The target is phosphinothricin N-acetyltransferase from Bacillota.

Target sequence: MEFRLAKKSDAKRLLEIYKPYVEKTAITFEYEVPTIAEFEKRIEKIGSRYPYIVAIENDKIIGYAYAGAYRERAAYDWVVELSIYLDENERQHGAGSALYQKLLTALSALNYQRAYACITYPNPASVAFHKKFGFEQIGLFPKAGYKFEQWYGIVWLERSLQTTDKVSEIKLLTDLSENELEKILAN

Starting binder sequence: MLNPDQQILFEAFLAYAREFGAEAFREYMRKLISGEILSPVKDDVSDEELAYIAQKVDEELAK

Every structure here is a prediction, and every verdict on binding is computed from those structures rather than measured.

## Step 1: Ala12 and Val45

What happens with A12K in the binder's first helix and V45I in a loop? The pair ranks worse than the starting design, which remains the working design. Lys12 keeps alanine's contacts with the target's Pro124 and Ala128 and adds Val127, perhaps bringing a charge too close to this nonpolar patch. Ile45 loses valine's backbone hydrogen bond to the target's Gln92, so either replacement could be responsible.

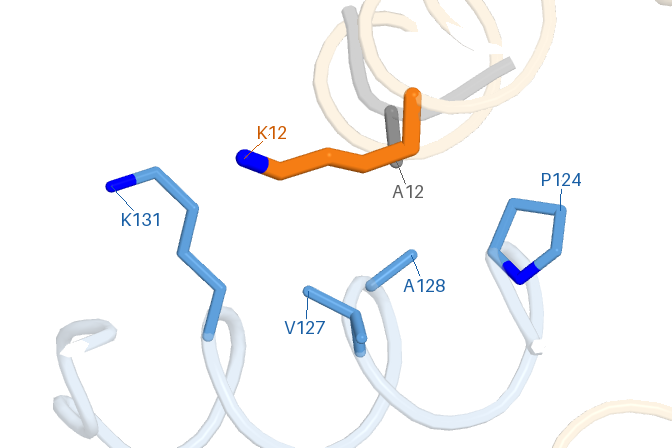
A12K is shown beside the target's Pro124, Val127 and Ala128, with the old side chain gray, the new one orange and target residues blue. These views use one predicted model apiece and draw its polar contacts as dashes; some don't hold up in repeat predictions, and the text doesn't count them.

## Step 2: Asp5 and Asp44

How does the binder fare with D5E in helix 1 and D44Q in helix 3? The modelled interaction gets much weaker, and both are dropped. Glu5 gains a salt bridge to the target's Lys132, while neutral Gln44 trades its own for a hydrogen bond and still bonds to the target's Ser97. Charge pairing with that lysine may be more useful from position 44.

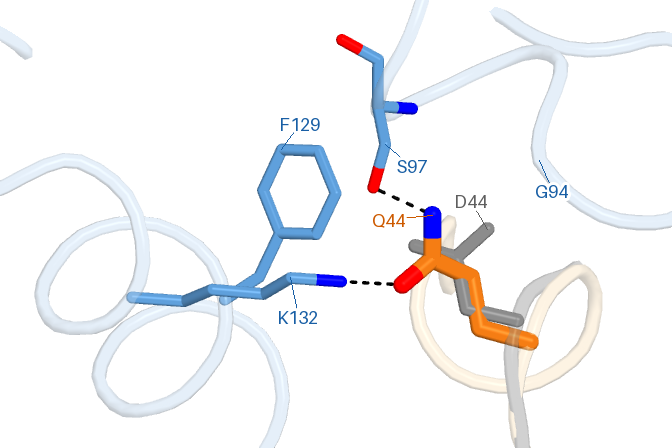
D44Q is shown with the target's Ser97 and Lys132.

## Step 3: Leu9 and Ile33

What do L9K in helix 1 and I33V in helix 2 bring? The calculation disfavors them, leaving the working design unchanged. Lys9 rests on the target's Ala128 as leucine does, and binder position 33 only grazes the target's Arg91 either way. The contacts explain little, though an alanine offers nothing to offset lysine's charge.

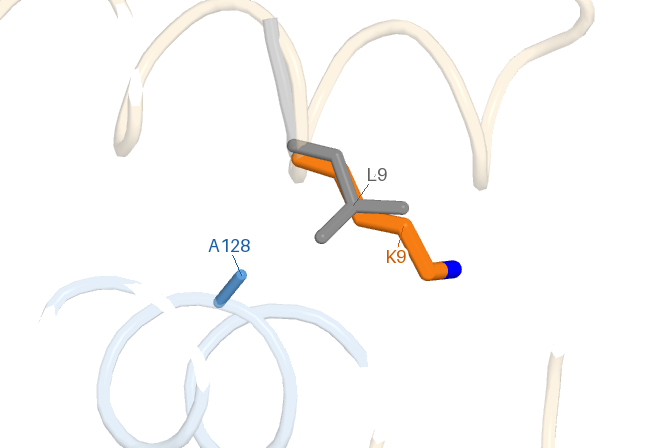
L9K is shown against the target's Ala128.

## Step 4: Glu36 and Pro40

Do E36L in a loop and P40I in helix 3 alter the ranking? It stays about level, and neither is kept. Binder position 36 has no lasting contact before or after. Proline touches the target's Phe129, and Ile40 extends this to Ile84, Leu86 and Gly96, but the binder's Leu32 loses the target's Ala125, possibly cancelling any benefit.

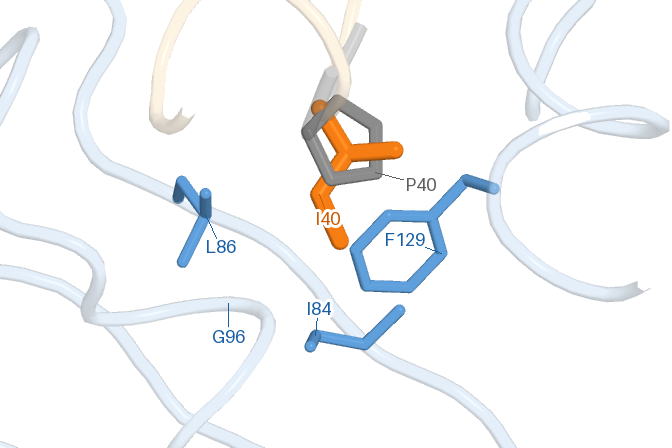
P40I is shown among the target's Ile84, Leu86, Gly96 and Phe129.

## Step 5: Asp43

What comes of D43S alone, in helix 3? It is predicted to improve binding and joins the working design. Aspartate lies against the target's Leu86 and hydrogen-bonds to the backbone from Gln92 to Gly96. Serine gives up that packing, keeps the bond to Gly96, and pairs backbone to backbone with Gln92, His93 and Gly94. The binder's Lys42 now pairs with the Gln92 backbone too. A small, neutral side chain probably lets the main chains fit together without burying a charge.

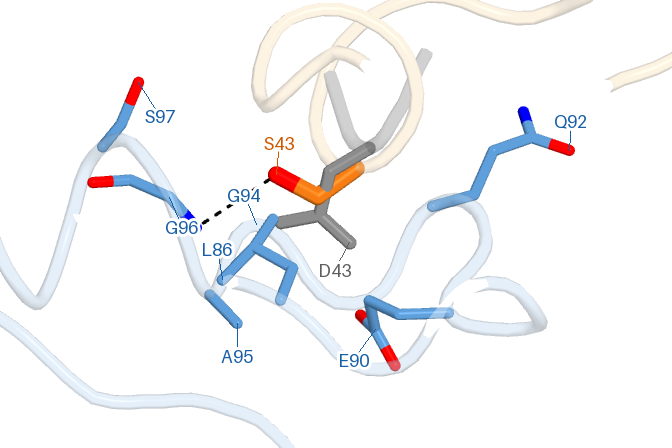
D43S is shown with the target's Leu86, Gln92, Gly94 and Gly96.

## Step 6: Ile8 and Leu9

How do I8A and L9V, neighbors in helix 1, turn out? They rank far worse and are discarded. Isoleucine lies across the target's Ala128 and Lys131, whereas Ala8 hardly reaches Ala128. Val9 keeps leucine's contact there. Shortening both side chains likely leaves this face of the target poorly covered.

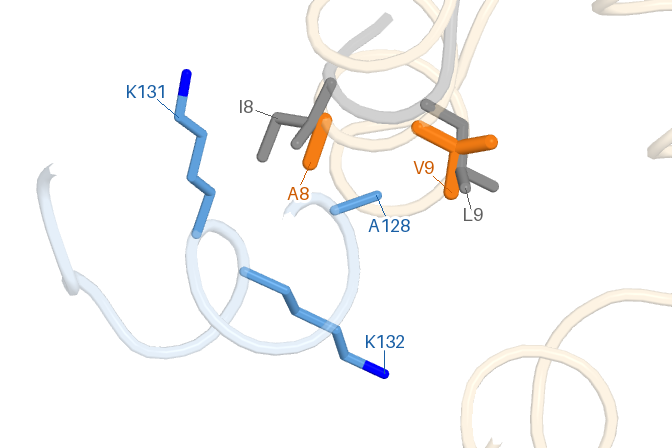
I8A and L9V are shown facing the target's Ala128, Lys131 and Lys132.

## Step 7: Tyr28

What is the effect of Y28F in helix 2? It is predicted to diminish binding, so tyrosine stays. The ring still meets the target's Pro124, but the hydrogen bonds to Asn123 and the backbone of Ala125 disappear. Since only a hydroxyl is removed, its bonding is the likely reason tyrosine suits this site.

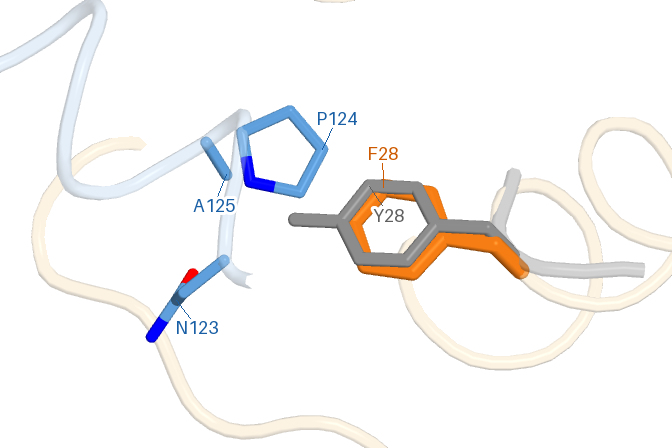
Y28F is shown beside the target's Asn123, Pro124 and Ala125.

## Step 8: Tyr16 and Asp44

Where do Y16N in helix 1 and D44H in helix 3 leave the binder? It ranks far worse, and neither is retained. Tyrosine spans the target's Pro122 and Pro124, while Asn16 reaches only Pro124. His44 leans on the target's Phe129, giving up the Ser97 hydrogen bond and Lys132 salt bridge. Both the ring packing and the polar anchor could matter.

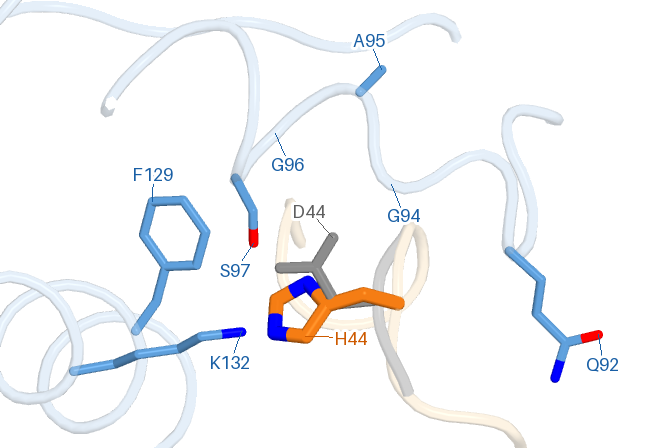
D44H is shown near the target's Ser97, Phe129 and Lys132.

## Step 9: Glu19 and Asp44

What about E19Y in helix 1 together with D44E? The calculation strongly disfavors the pair, and the working design stands. Tyr19 loses glutamate's hydrogen bond to the target's Tyr121. Glu44 keeps the links to the target's Ser97 and Lys132 and even adds contacts with Gly94, Gly96 and Phe129. The longer acid may strain the fit, but the contacts do not explain so large a drop.

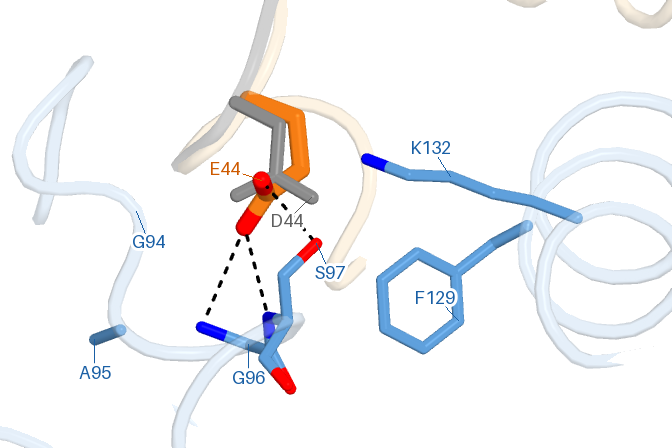
D44E is shown with the target's Gly96, Ser97, Phe129 and Lys132.

## Step 10: Phe20 and Lys42

How do F20Y in helix 1 and K42Y in helix 3 compare with the working design? They are predicted to impair binding and are set aside. Tyr20 stays on the target's Pro122 but exchanges packing against Tyr121 for a hydrogen bond. Tyr42 removes a positive charge near the target's Arg91, yet the binder's Ser43 loses its backbone pairing with Gln92. These losses may outweigh any relief from repulsion.

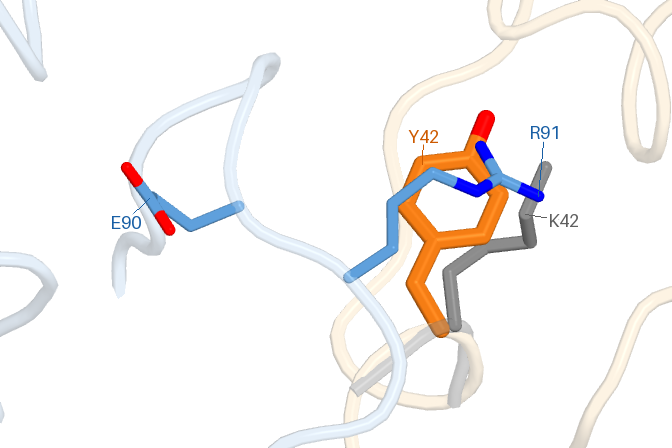
K42Y is shown next to the target's Glu90 and Arg91.

## Step 11: Ala12 and Pro40

What follows from A12V in helix 1 and P40V in helix 3? The modelled interaction gets stronger, and both enter the working design. Val12 adds the target's Val127 and Lys131 to alanine's contacts with Pro124 and Ala128. Val40 keeps the target's Ile84, Leu86 and Phe129, all touched by proline at this stage, and adds Gly96. Compact hydrophobic side chains plausibly fill both sites well, though the credit cannot be divided.

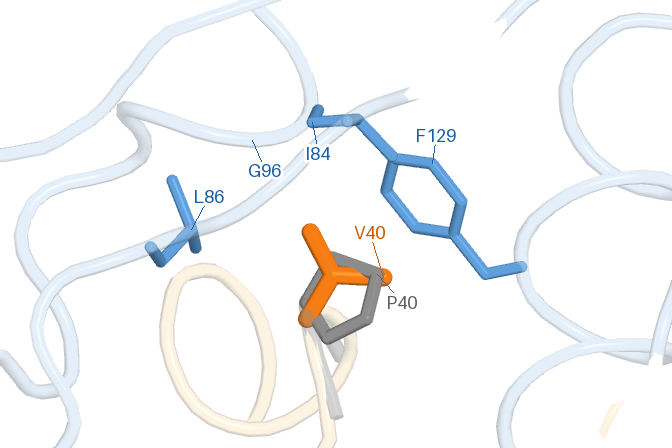
P40V is shown among the target's Ile84, Leu86, Gly96 and Phe129.

## Step 12: Leu9 and Val40

What results when L9V is paired with V40M? The design ranks much worse, so neither goes forward. Val9 still touches the target's Ala128, but the binder's Ile8 loses it. Met40 keeps the target's Ile84, Leu86 and Phe129 without Gly96. L9V also features in the steep fall of step 6, which makes it a suspect, though flexible methionine may fit poorly too.

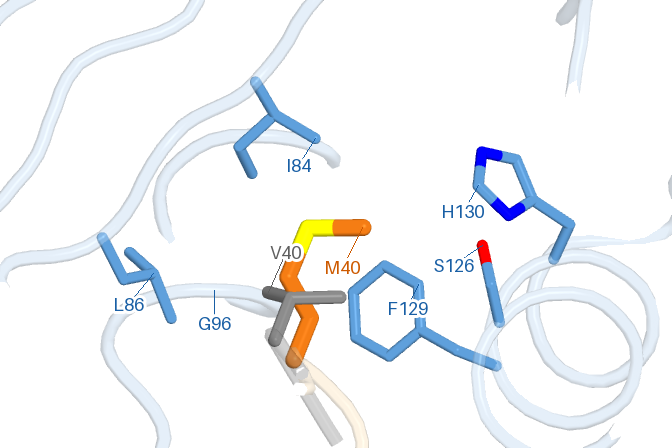
V40M is shown with the target's Ile84, Leu86, Gly96 and Phe129.

## Step 13: Ala24 and Val41

How does the calculation treat A24K in helix 2 and V41L in helix 3? It favors them, and the working design takes both. Binder position 24 makes no persistent contact as either residue. Valine touches only the target's Ala125, while Leu41 also reaches Phe129, and the binder's Leu9 picks up Lys132. Added hydrophobic packing is the likelier explanation, although the replacements are not tested separately.

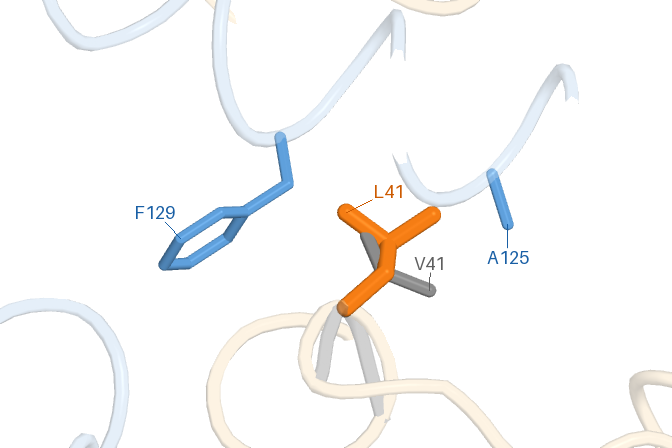
V41L is shown against the target's Ala125 and Phe129.

## Step 14: Ile8 and Leu41

What do I8D in helix 1 and L41M in helix 3 do? Predicted binding diminishes sharply, and both are rejected. Asp8 loses isoleucine's packing on the target's Lys131 and Lys132 and forms no salt bridge in return, while the binder's Asp5 and Leu9 lose their contacts too. Met41 keeps the target's Ala125 but not Phe129. Those lysines appear to serve here as packing surfaces, through their hydrocarbon stems.

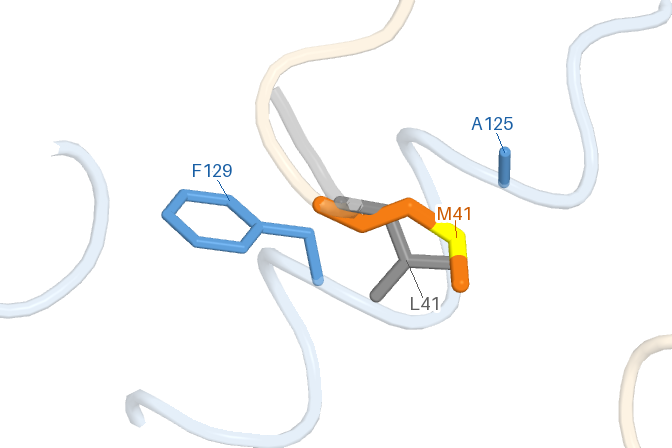
L41M is shown by the target's Ala125 and Phe129.

## Step 15: Gly35 and Asp44

What is the verdict on G35S in a loop, combined with D44N? The pair ranks worse and is left behind. Ser35 gains a hydrogen bond to the target's Arg91, which glycine only brushes. Asn44 preserves the bonds to the target's Ser97 but loses the Lys132 salt bridge. Asparagine is nearly aspartate's shape, so the missing charge is a plausible cause.

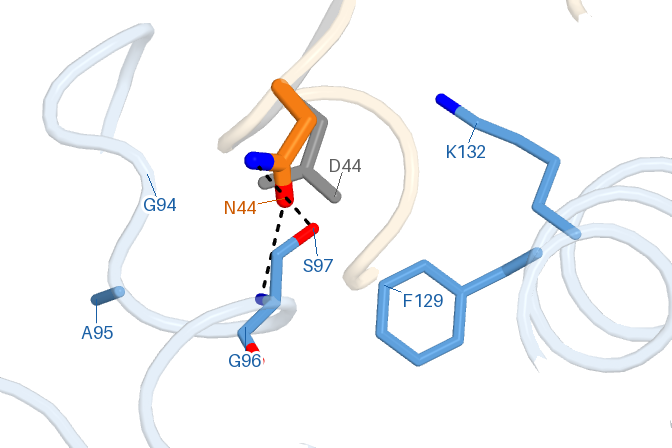
D44N is shown with the target's Gly94, Ser97 and Lys132.

## Step 16: Lys42 and Ser46

How does K42Y perform alongside S46I in the following loop? The modelled interaction weakens, so the working design is unchanged. Tyr42 lies against the target's Arg91 in place of a like charge and keeps its backbone bond to Gln92. Ile46 touches Gln92 just as serine does. Nothing in these contacts accounts for the decline.

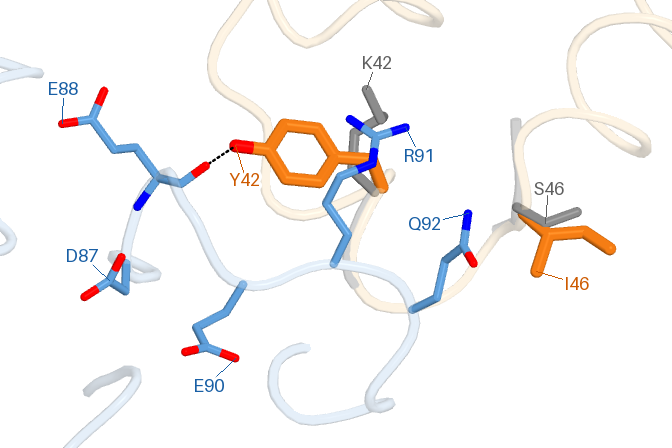
K42Y and S46I are shown near the target's Arg91 and Gln92.

## Step 17: Glu19

What does reversing a charge with E19R in helix 1 do? The ranking hardly moves, and glutamate is retained. Arg19 loses the hydrogen bond to the target's Tyr121 and scarcely touches it. That bond therefore seems dispensable, which shifts suspicion in step 9 toward D44E without settling the matter.

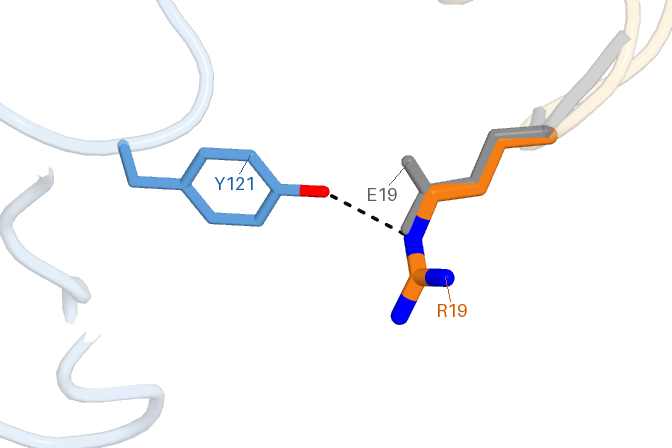
E19R is shown beside the target's Tyr121.

## Step 18: Asp5 and Ser39

What happens with D5Q in helix 1 and S39L in a loop? They are predicted to impair binding greatly, and neither is adopted. Gln5 still rests on the target's Lys132, though without a negative charge. Leu39 presses on the target's Ala125, which serine only skims, and the binder's Ser46 loses Gln92. Lost attraction or crowding could contribute, but the size of the drop is unexplained.

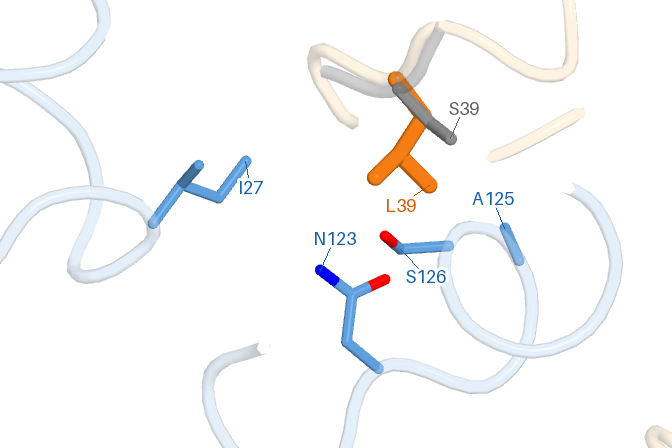
S39L is shown near the target's Ile27, Asn123, Ala125 and Ser126.

## What the target wants

The best design is the working design from step 13. It carries A12V, A24K, P40V, V41L and D43S, ranks far better than the start, and has a confidently predicted interface.

Final binder sequence: MLNPDQQILFEVFLAYAREFGAEKFREYMRKLISGEILSVLKSDVSDEELAYIAQKVDEELAK

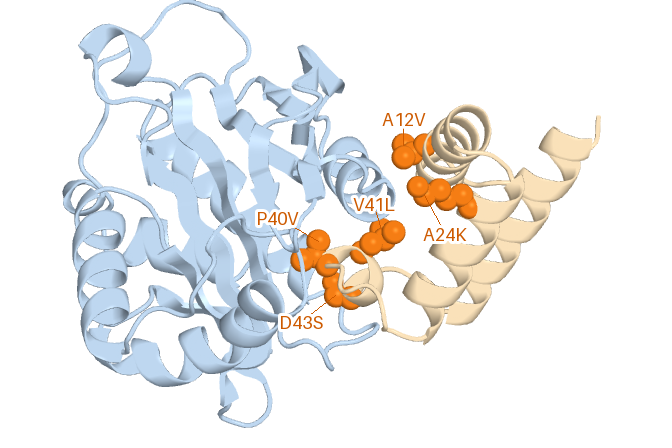
The final complex is shown with the target pale blue, the binder pale orange and side chains that differ from the start as orange spheres.

The predictions favor hydrophobic cover along the target's Pro124 to Lys132 helix, supplied by the binder's Ile8, Leu9, Val12 and the untested Phe13. The binder's Tyr16 and Phe20 lay rings over the target's Tyr121 to Pro124 stretch, and Tyr28 does better with its hydroxyl. Around the target's Phe129, the preferred binder combination is compact Val40 with longer Leu41.

At the target's Gln92 to Gly96 turn, the calculation favors small, neutral Ser43 and backbone pairing. Beside it, the binder's Asp44 links the target's Ser97 and Lys132. Every design replacing this short acid ranks lower, although each carries a second replacement. Binder position 19 appears more tolerant.

The predictions argue against shortening or charging binder positions 8 and 9, lysine at 12, methionine at 40 or 41, and tyrosine at 42. These warnings all come from paired replacements, so they are less certain than the single-replacement lessons at positions 28 and 43.